# Side-chain replacements in a minibinder against holo-[acyl-carrier-protein] synthase

This site on holo-[acyl-carrier-protein] synthase, from an unclassified member of candidate division Zixibacteria, sets aromatic rings among lysines and arginines. A binder must cover nonpolar surface while accommodating charged groups that are costly to remove from water. All structures and outcomes described here are computed predictions, and none is an experimental measurement.

Target sequence, possibly one domain of the protein: MIYSIGIDLIETDRVKKALEKWGDSFVDKILTPEEKKIFDTKEIKAPFLAGRFACKEAVIKALGEFLTERVPFRRIEILNDRYGKPVVSLDKTVLEKVPGKKIMISLTHERTMASAVAILTGE

Starting 66-residue minibinder: MTPEEEAIRELRAYLHGEGHVEPDESHRRLLDFIERNPEVFRGNPEIALVAMFVRLTLIDELAAQQ

Predicted starting complex, target first:
């Protein structure tokens, strides 16, 4: 069953400017420690960060009415499985709001934009 | 005061810590303002950039109080 859908778009250049202005202070508001390890390996960093930003915004929108408070981006973790597919992990405090549900995401990049769809599914 | 002028004032007050010791109701009001008034930032890329950073910071600070 599909309970909700969230969508987000962000200009990669906006993320690039924020990264230039605030550096790790900005990165640390978005990425978990495990995601930062991946970020550090990227030759071109802004697209990766923009992708994670868009995904996490989309996830929060998809969780929507089940959330009683705003959720920091670091409570949402997106890593890749062995096939390179993004997999969403939610912190325990967030999972407790959506028992028996899961998030599926799709992320697309082009030069100027990152866009993401998140789908809240379950029984 | 115009919505743009109010937004700049609120962002400046937050960034400089004016009148606040702890995150509280004023932080919730600023966060609500940012999220509910995206049109205020249309055509003002630099203000929009600062608002994005402040929003993320406010969410983190409010979460840390719980």
């Amino acid at each position: 069953m599909i309970y909700s859908i969230g969508i987000d778009l962000i200009e990669t250049d906006r993320v690039k400017k924020a990264l230039e202005k605030w550096g790790d202070s900005f990165v640390d508001k978005i990425l978990t420690p495990e995601e930062k390890k991946i970020f550090d390996t990227k030759e071109i960093k802004a697209p990766f960060l923009a992708g994670r930003f868009a995904c996490k915004e989309a996830v929060i929108k998809a969780l929507g009415e089940f959330l009683t408070e705003r959720v920091p981006f670091r409570r949402i973790e997106i890593l890749n499985d062995r096939y390179g597919k993004p997999v969403v992990s939610l912190d325990k405090t967030v999972l407790e709001k959506v028992p028996g549900k899961k998030i599926m995401i799709s992320l697309t990049h082009e030069r100027t934009m990152a866009s993401a769809v998140a789908i809240l599914t379950g029984e | 005061m115009t919505p743009e002028e109010e937004a700049i004032r609120e962002l400046r007050a937050y960034l400089h810590g004016e009148g606040h010791v702890e995150p509280d109701e004023s932080h919730r009001r600023l966060l609500d303002f940012i999220e509910r008034n995206p049109e205020v930032f249309r055509g003002n890329p630099e203000i929009a950039l600062v608002a994005m950073f402040v929003r993320l910071t406010l969410i983190d600070e409010l979460a840390a109080q719980q």

Each step is compared with the parent sequence, the best design up to that point. Replacements are carried forward only where stated.

## Helices 2 and 4 and the C-terminus

Step 1 combines Leu31Glu with Leu56Ile and is predicted to be severely damaging. In the parent sequence, Leu31 on helix 2 rests against target Arg70, while Leu56 on helix 4 sits among target Phe26, Lys29, Ile30 and Phe73. The variant cannot be placed reliably on the target. Either the new charge or the altered branching could disturb nonpolar packing.

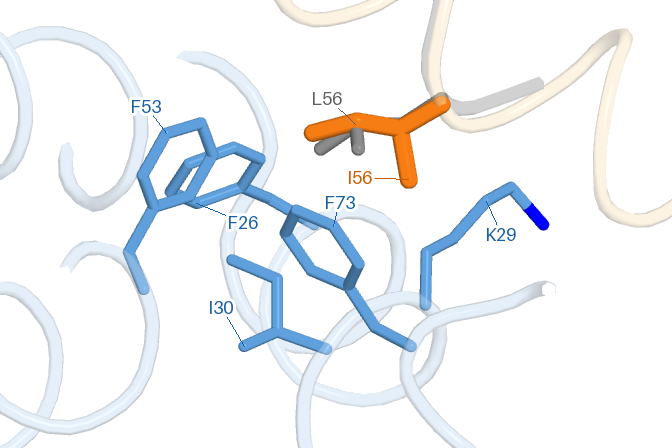
Leu56Ile beside target Phe26, Lys29, Ile30, Phe53 and Phe73, with the old side chain gray, the new one orange and target residues blue. Only one of the repeated predictions is pictured each time, with dashes for its possible hydrogen bonds; the discussion ignores those that don't recur across predictions.

Step 2, Leu31Phe with Ala63Gly, is disfavored by the calculation. Phe31 still meets target Arg70, and position 63 on helix 4 trades packing against target Pro72 for a backbone hydrogen bond to target Arg75. Arg70 loses its salt bridge to binder Asp32 and its packing with Glu35, and lies near the like charge of binder Arg55. The larger ring may displace it.

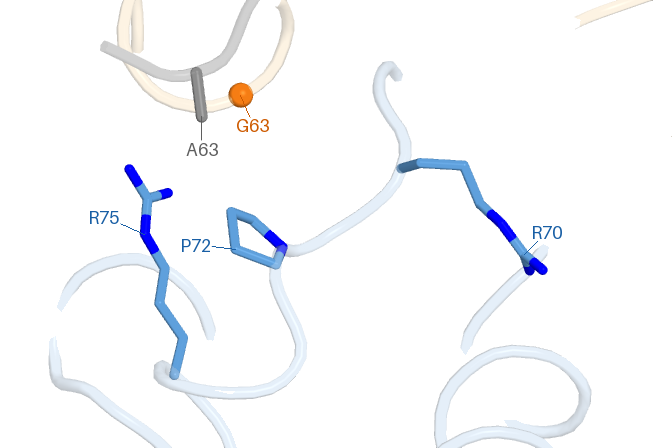
Ala63Gly with target Arg70, Pro72 and Arg75.

In step 3, Asp32Tyr and Gln66Tyr are predicted to be tolerated, without benefit. The salt bridge from position 32 to target Arg70 dwindles to a glancing contact, and the terminal residue loses its hydrogen bond to target Glu69. Neither polar interaction appears essential.

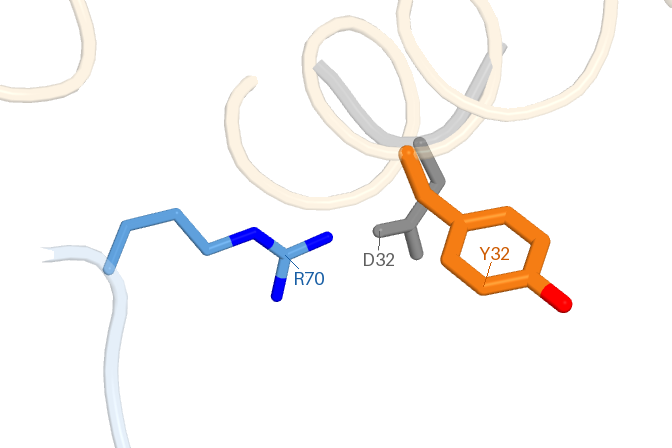
Asp32Tyr with target Arg70.

Step 4 introduces Ala48Gly and Thr57Ser on helix 4, and the predicted effect is positive. Gly48 grazes target Arg14, whereas alanine has no persistent contact, and Ser57 keeps threonine's hydrogen bond to target Lys29. Each replacement removes a methyl group, but the contacts do not explain the gain. Both enter the parent sequence.

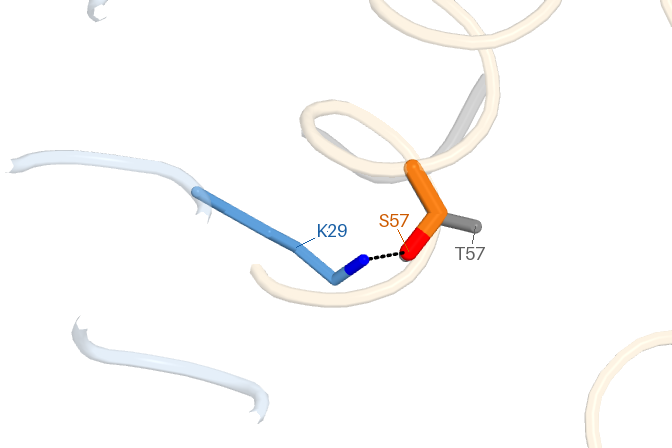
Thr57Ser with target Lys29.

Step 5, Leu31Lys with Glu35Gln, is strongly disfavored. Both original residues lie against target Arg70, and Glu35 also forms a salt bridge with it. No dependable binding geometry emerges for the variant, plausibly because it adds a positive charge and removes a negative one beside an arginine.

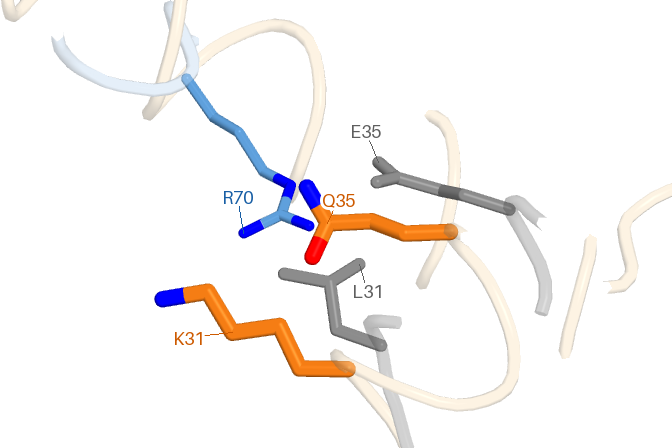
Leu31Lys and Glu35Gln near target Arg70, with the variant superimposed on the earlier design's pose.

Step 6 pairs Phe53Leu with Ile59Val, with a large negative predicted effect. In the parent sequence, binder Phe53 contacts target Trp22, Ser25, Phe26 and Lys29, and Ile59 contacts target Arg70 and Pro72. Shrinking both helix 4 side chains may remove too much packing, although the variant's placement is too uncertain to confirm this.

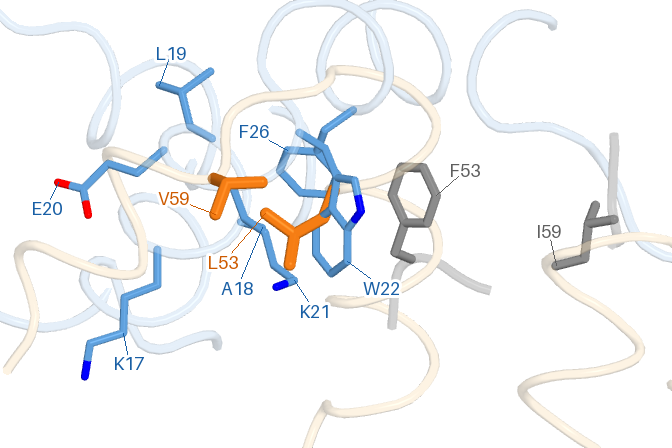
Phe53Leu and Ile59Val overlaid on the earlier design's pose, with target residues including Lys21, Trp22 and Phe26.

In step 7, Leu31Tyr and Glu35Trp are predicted to be highly damaging. Two bulky rings replace the leucine and acid that hold target Arg70, and the calculation finds no trustworthy arrangement of the complex. Crowding and removal of the salt bridge are both possible causes.

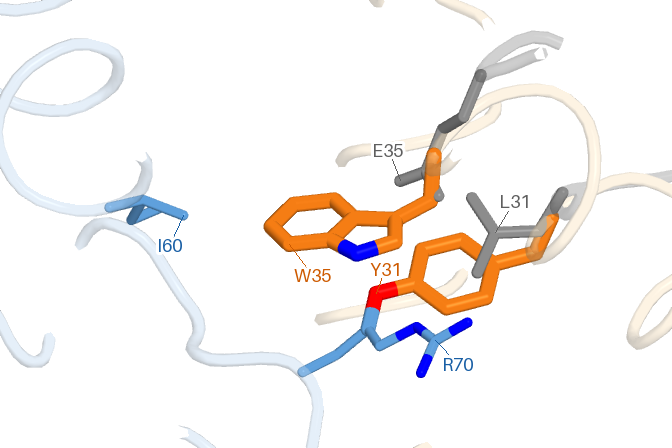
Leu31Tyr and Glu35Trp with target Ile60 and Arg70.

## The periphery on helices 1 and 2

Step 8 makes Gly17Glu on helix 1 and Arg28Glu on helix 2, and is strongly favored by the calculation. Neither position touches the target consistently, before or after. Elsewhere, binder Glu4 gains packing and a salt bridge with target Lys29, binder Ser57 loses its hydrogen bond to that lysine, and binder Leu49 picks up contact with target Arg14.

The pair lowers the binder's net charge by about three units, which may suit this basic site through longer-range attraction. Replacing glycine could also steady helix 1. The contributions cannot be separated, and both replacements are carried forward.

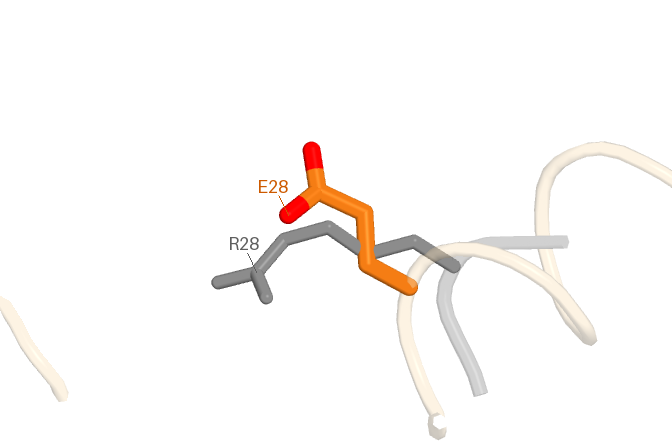
Arg28Glu, with no target residue near enough to be drawn.

## Helix 4 and its flanking contacts

For step 9, Leu49Phe with Phe53Leu, the predicted effect is strongly negative. Phe49 retains leucine's contacts with target Arg14, Lys17, Ala18 and Trp22 and adds Lys21. Leu53 keeps target Trp22 and Phe26 but loses Ser25 and Lys29. New contacts from binder Met52 to target Arg14 and Val15, and a salt bridge from binder Asp60 to Lys29, do not compensate. The location of the aromatic ring seems to matter.

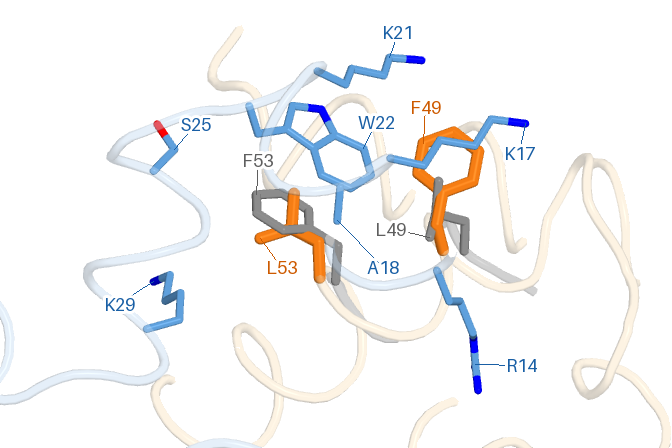
Leu49Phe and Phe53Leu with target Arg14, Lys17, Ala18, Lys21, Trp22, Ser25 and Lys29.

Step 10, Leu62Ala with Ala63Lys, is predicted to be damaging. Position 62 has no lasting target contact in either form. Lys63 keeps alanine's contact with target Pro72 and forms a salt bridge with target Glu69, while binder Asp60 pairs with target Arg74. However, Lys63 also presses against target Arg75. That repulsion, or lost support from Leu62 within the binder, may outweigh the new bridges.

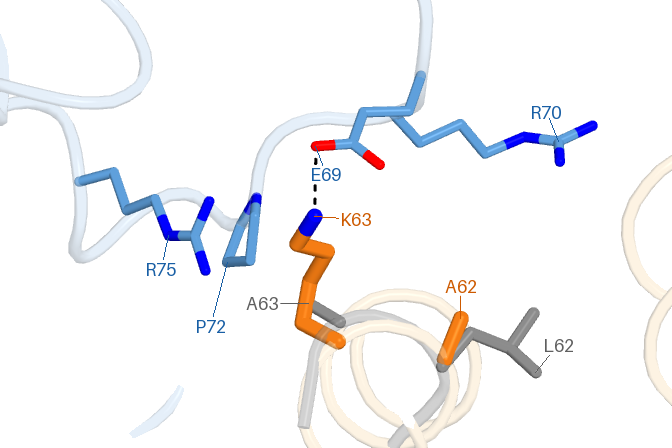
Leu62Ala and Ala63Lys with target Glu69, Arg70, Pro72 and Arg75.

In step 11, Leu31Val and Leu62Phe leave the prediction essentially unchanged. Valine preserves packing against target Arg70, Phe62 newly brushes the same arginine, and binder Gln66 gains a hydrogen bond to target Glu69. A smaller aliphatic residue apparently suffices at position 31.

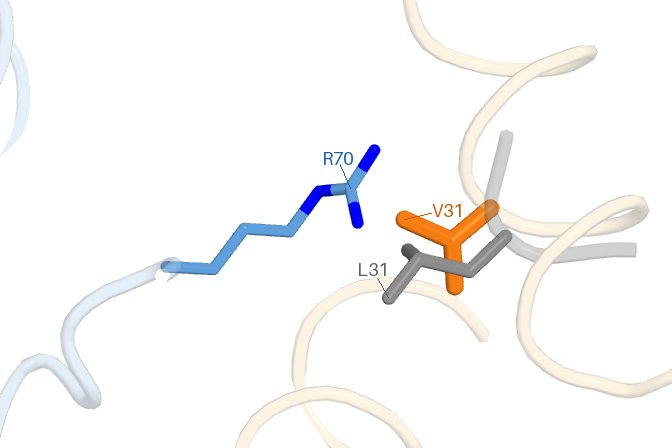
Leu31Val with target Arg70.

Step 12 combines Met52Tyr and Ile59Leu and is heavily disfavored. Tyr52 keeps methionine's contacts with target Phe26 and Phe53 and extends to Ile10 and Arg14, while binder Leu49 loses contact with Arg14. Leu59 stays against target Arg70 but exchanges Pro72 for Phe73. A rigid phenol may fit less well than flexible methionine, or the changed branching at position 59 may shift the helix.

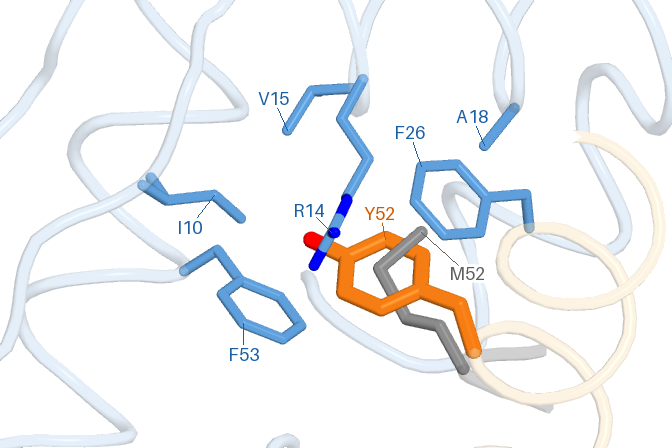
Met52Tyr with target Ile10, Arg14, Val15, Ala18, Phe26 and Phe53.

## The salt bridges

Step 13, Glu4Met with Glu35His, has a negative predicted effect. Met4 on helix 1 gives up both packing and the salt bridge with target Lys29. His35 remains against target Arg70 but offers a hydrogen bond in place of a salt bridge. Although binder Ile59 gains contact with target Val71, the result suggests that at least one of these acids is valuable.

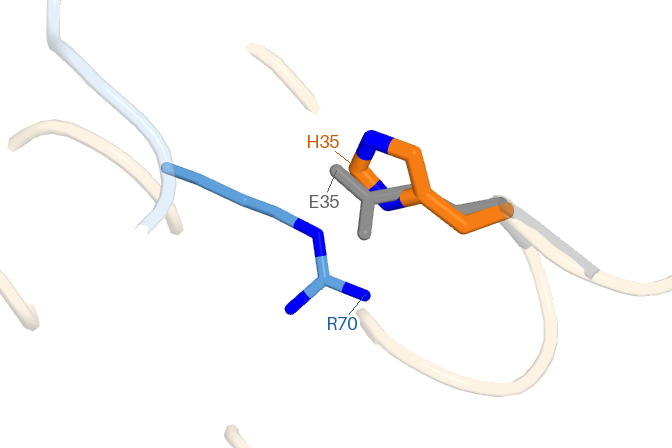
Glu35His with target Arg70.

Step 14 introduces Asp32Gln and Arg55His, which are predicted to be tolerated. Gln32 only skims target Arg70, and His55 on helix 4 loses arginine's salt bridge to target Glu57. Binder Glu28 now pairs with Arg70, possibly standing in for the Asp32 bridge. The nearly unchanged net charge may also contribute to the neutral result.

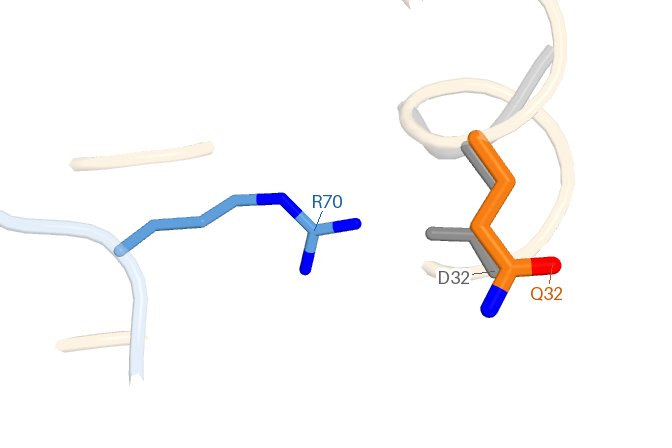
Asp32Gln with target Arg70.

## The helix 4 face and outlying positions

In step 15, Arg12Ile with Ile59Val is neither favored nor disfavored. Position 12 on helix 1 makes no stable target contact with either residue, and valine, β-branched like isoleucine, retains target Arg70 and Pro72. This points to Phe53Leu as the likelier liability in step 6, although the parent sequence differs.

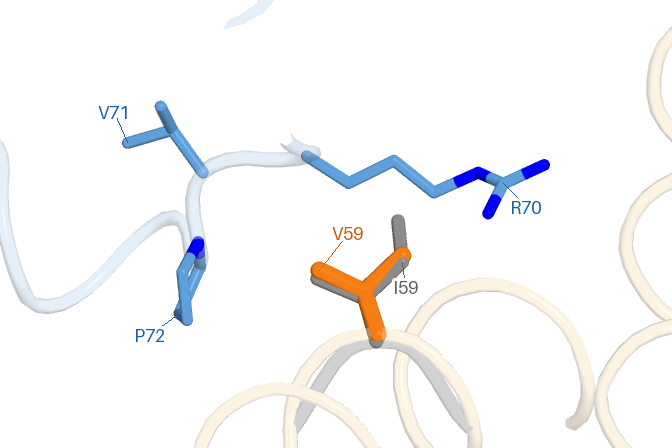
Ile59Val with target Arg70, Val71 and Pro72.

Step 16, Phe53Leu with Ile59Phe, is predicted to be severely damaging. Leu53 again reaches target Trp22 and Phe26 without Ser25 or Lys29, and Phe59 keeps target Arg70 while moving from Pro72 to Phe73. Both patterns occur in earlier disfavored variants, so either may contribute.

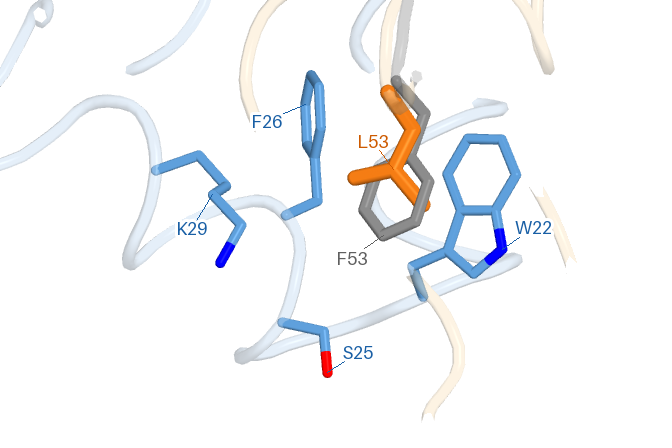
Phe53Leu with target Trp22, Ser25, Phe26 and Lys29.

Step 17 applies Gly48Ala and Ser57Thr, reversing step 4, and the predicted effect is neutral. In both designs, position 48 makes only marginal contact with target Arg14, as does position 57 with target Lys29. The earlier advantage may depend on context, since binder Glu4 now engages that lysine. The parent sequence retains Gly48 and Ser57.

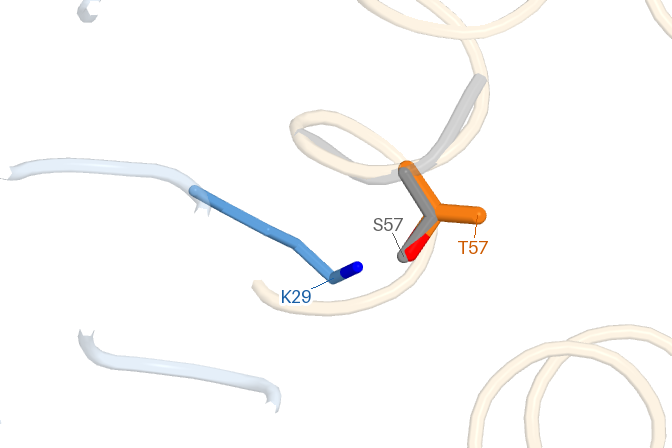
Ser57Thr with target Lys29.

In step 18, Arg29Glu and Ser57Thr are predicted to be tolerated, with no gain. Binder position 29 on helix 2 has no sustained target contact either way, and position 57 still just grazes target Lys29. Additional negative charge therefore does not seem to help automatically.

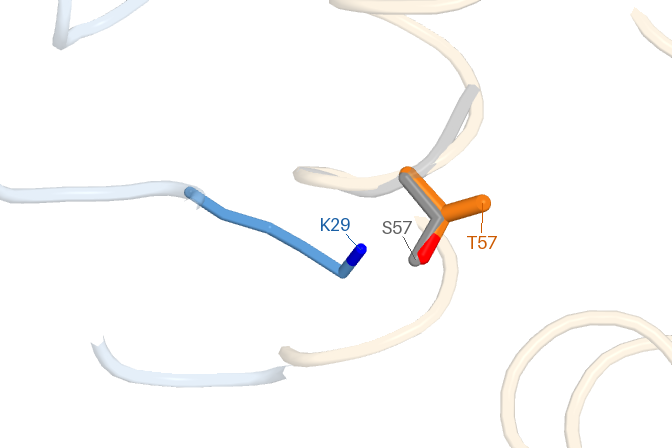
Ser57Thr beside target Lys29.

## The interface as a whole

The best design arises in step 8, carries Gly17Glu, Arg28Glu, Ala48Gly and Thr57Ser, and is strongly favored over the start, with a confidently predicted interface.

Its sequence is: MTPEEEAIRELRAYLHEEGHVEPDESHERLLDFIERNPEVFRGNPEIGLVAMFVRLSLIDELAAQQ

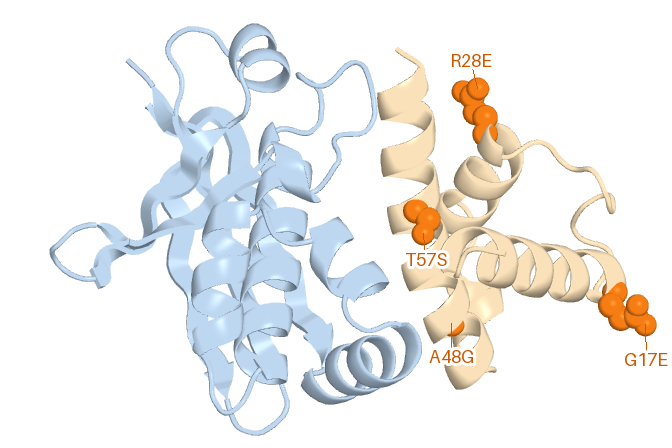
The whole final complex, with the target pale blue, the binder pale orange and side chains that differ from the start as orange spheres.

The predictions favor a nonpolar face on helix 4, with Leu49, Val50, Met52, Phe53 and Leu56 covering the region around target Trp22, Phe26, Phe53 and Phe73. They prefer phenylalanine to leucine at binder position 53, and favor a β-branched Ile or Val at 59 and alanine at 63 against target Pro72. Target Arg70 is best served by an aliphatic residue at binder position 31 and glutamate at 35, while target Lys29 pairs with binder Glu4. The peripheral acids at binder positions 17 and 28 are favored together, whereas the polar contacts of Asp32, Arg55 and Gln66 appear replaceable.

The calculations disfavor variants with charged or aromatic residues at binder position 31, aromatic rings at 49, 52 or 59, isoleucine at 56, or lysine at 63. Because every replacement is made in a pair, these individual preferences remain inferences. Overall, the predictions reward well-fitted nonpolar side chains and suitably placed acids more than additional contacts alone.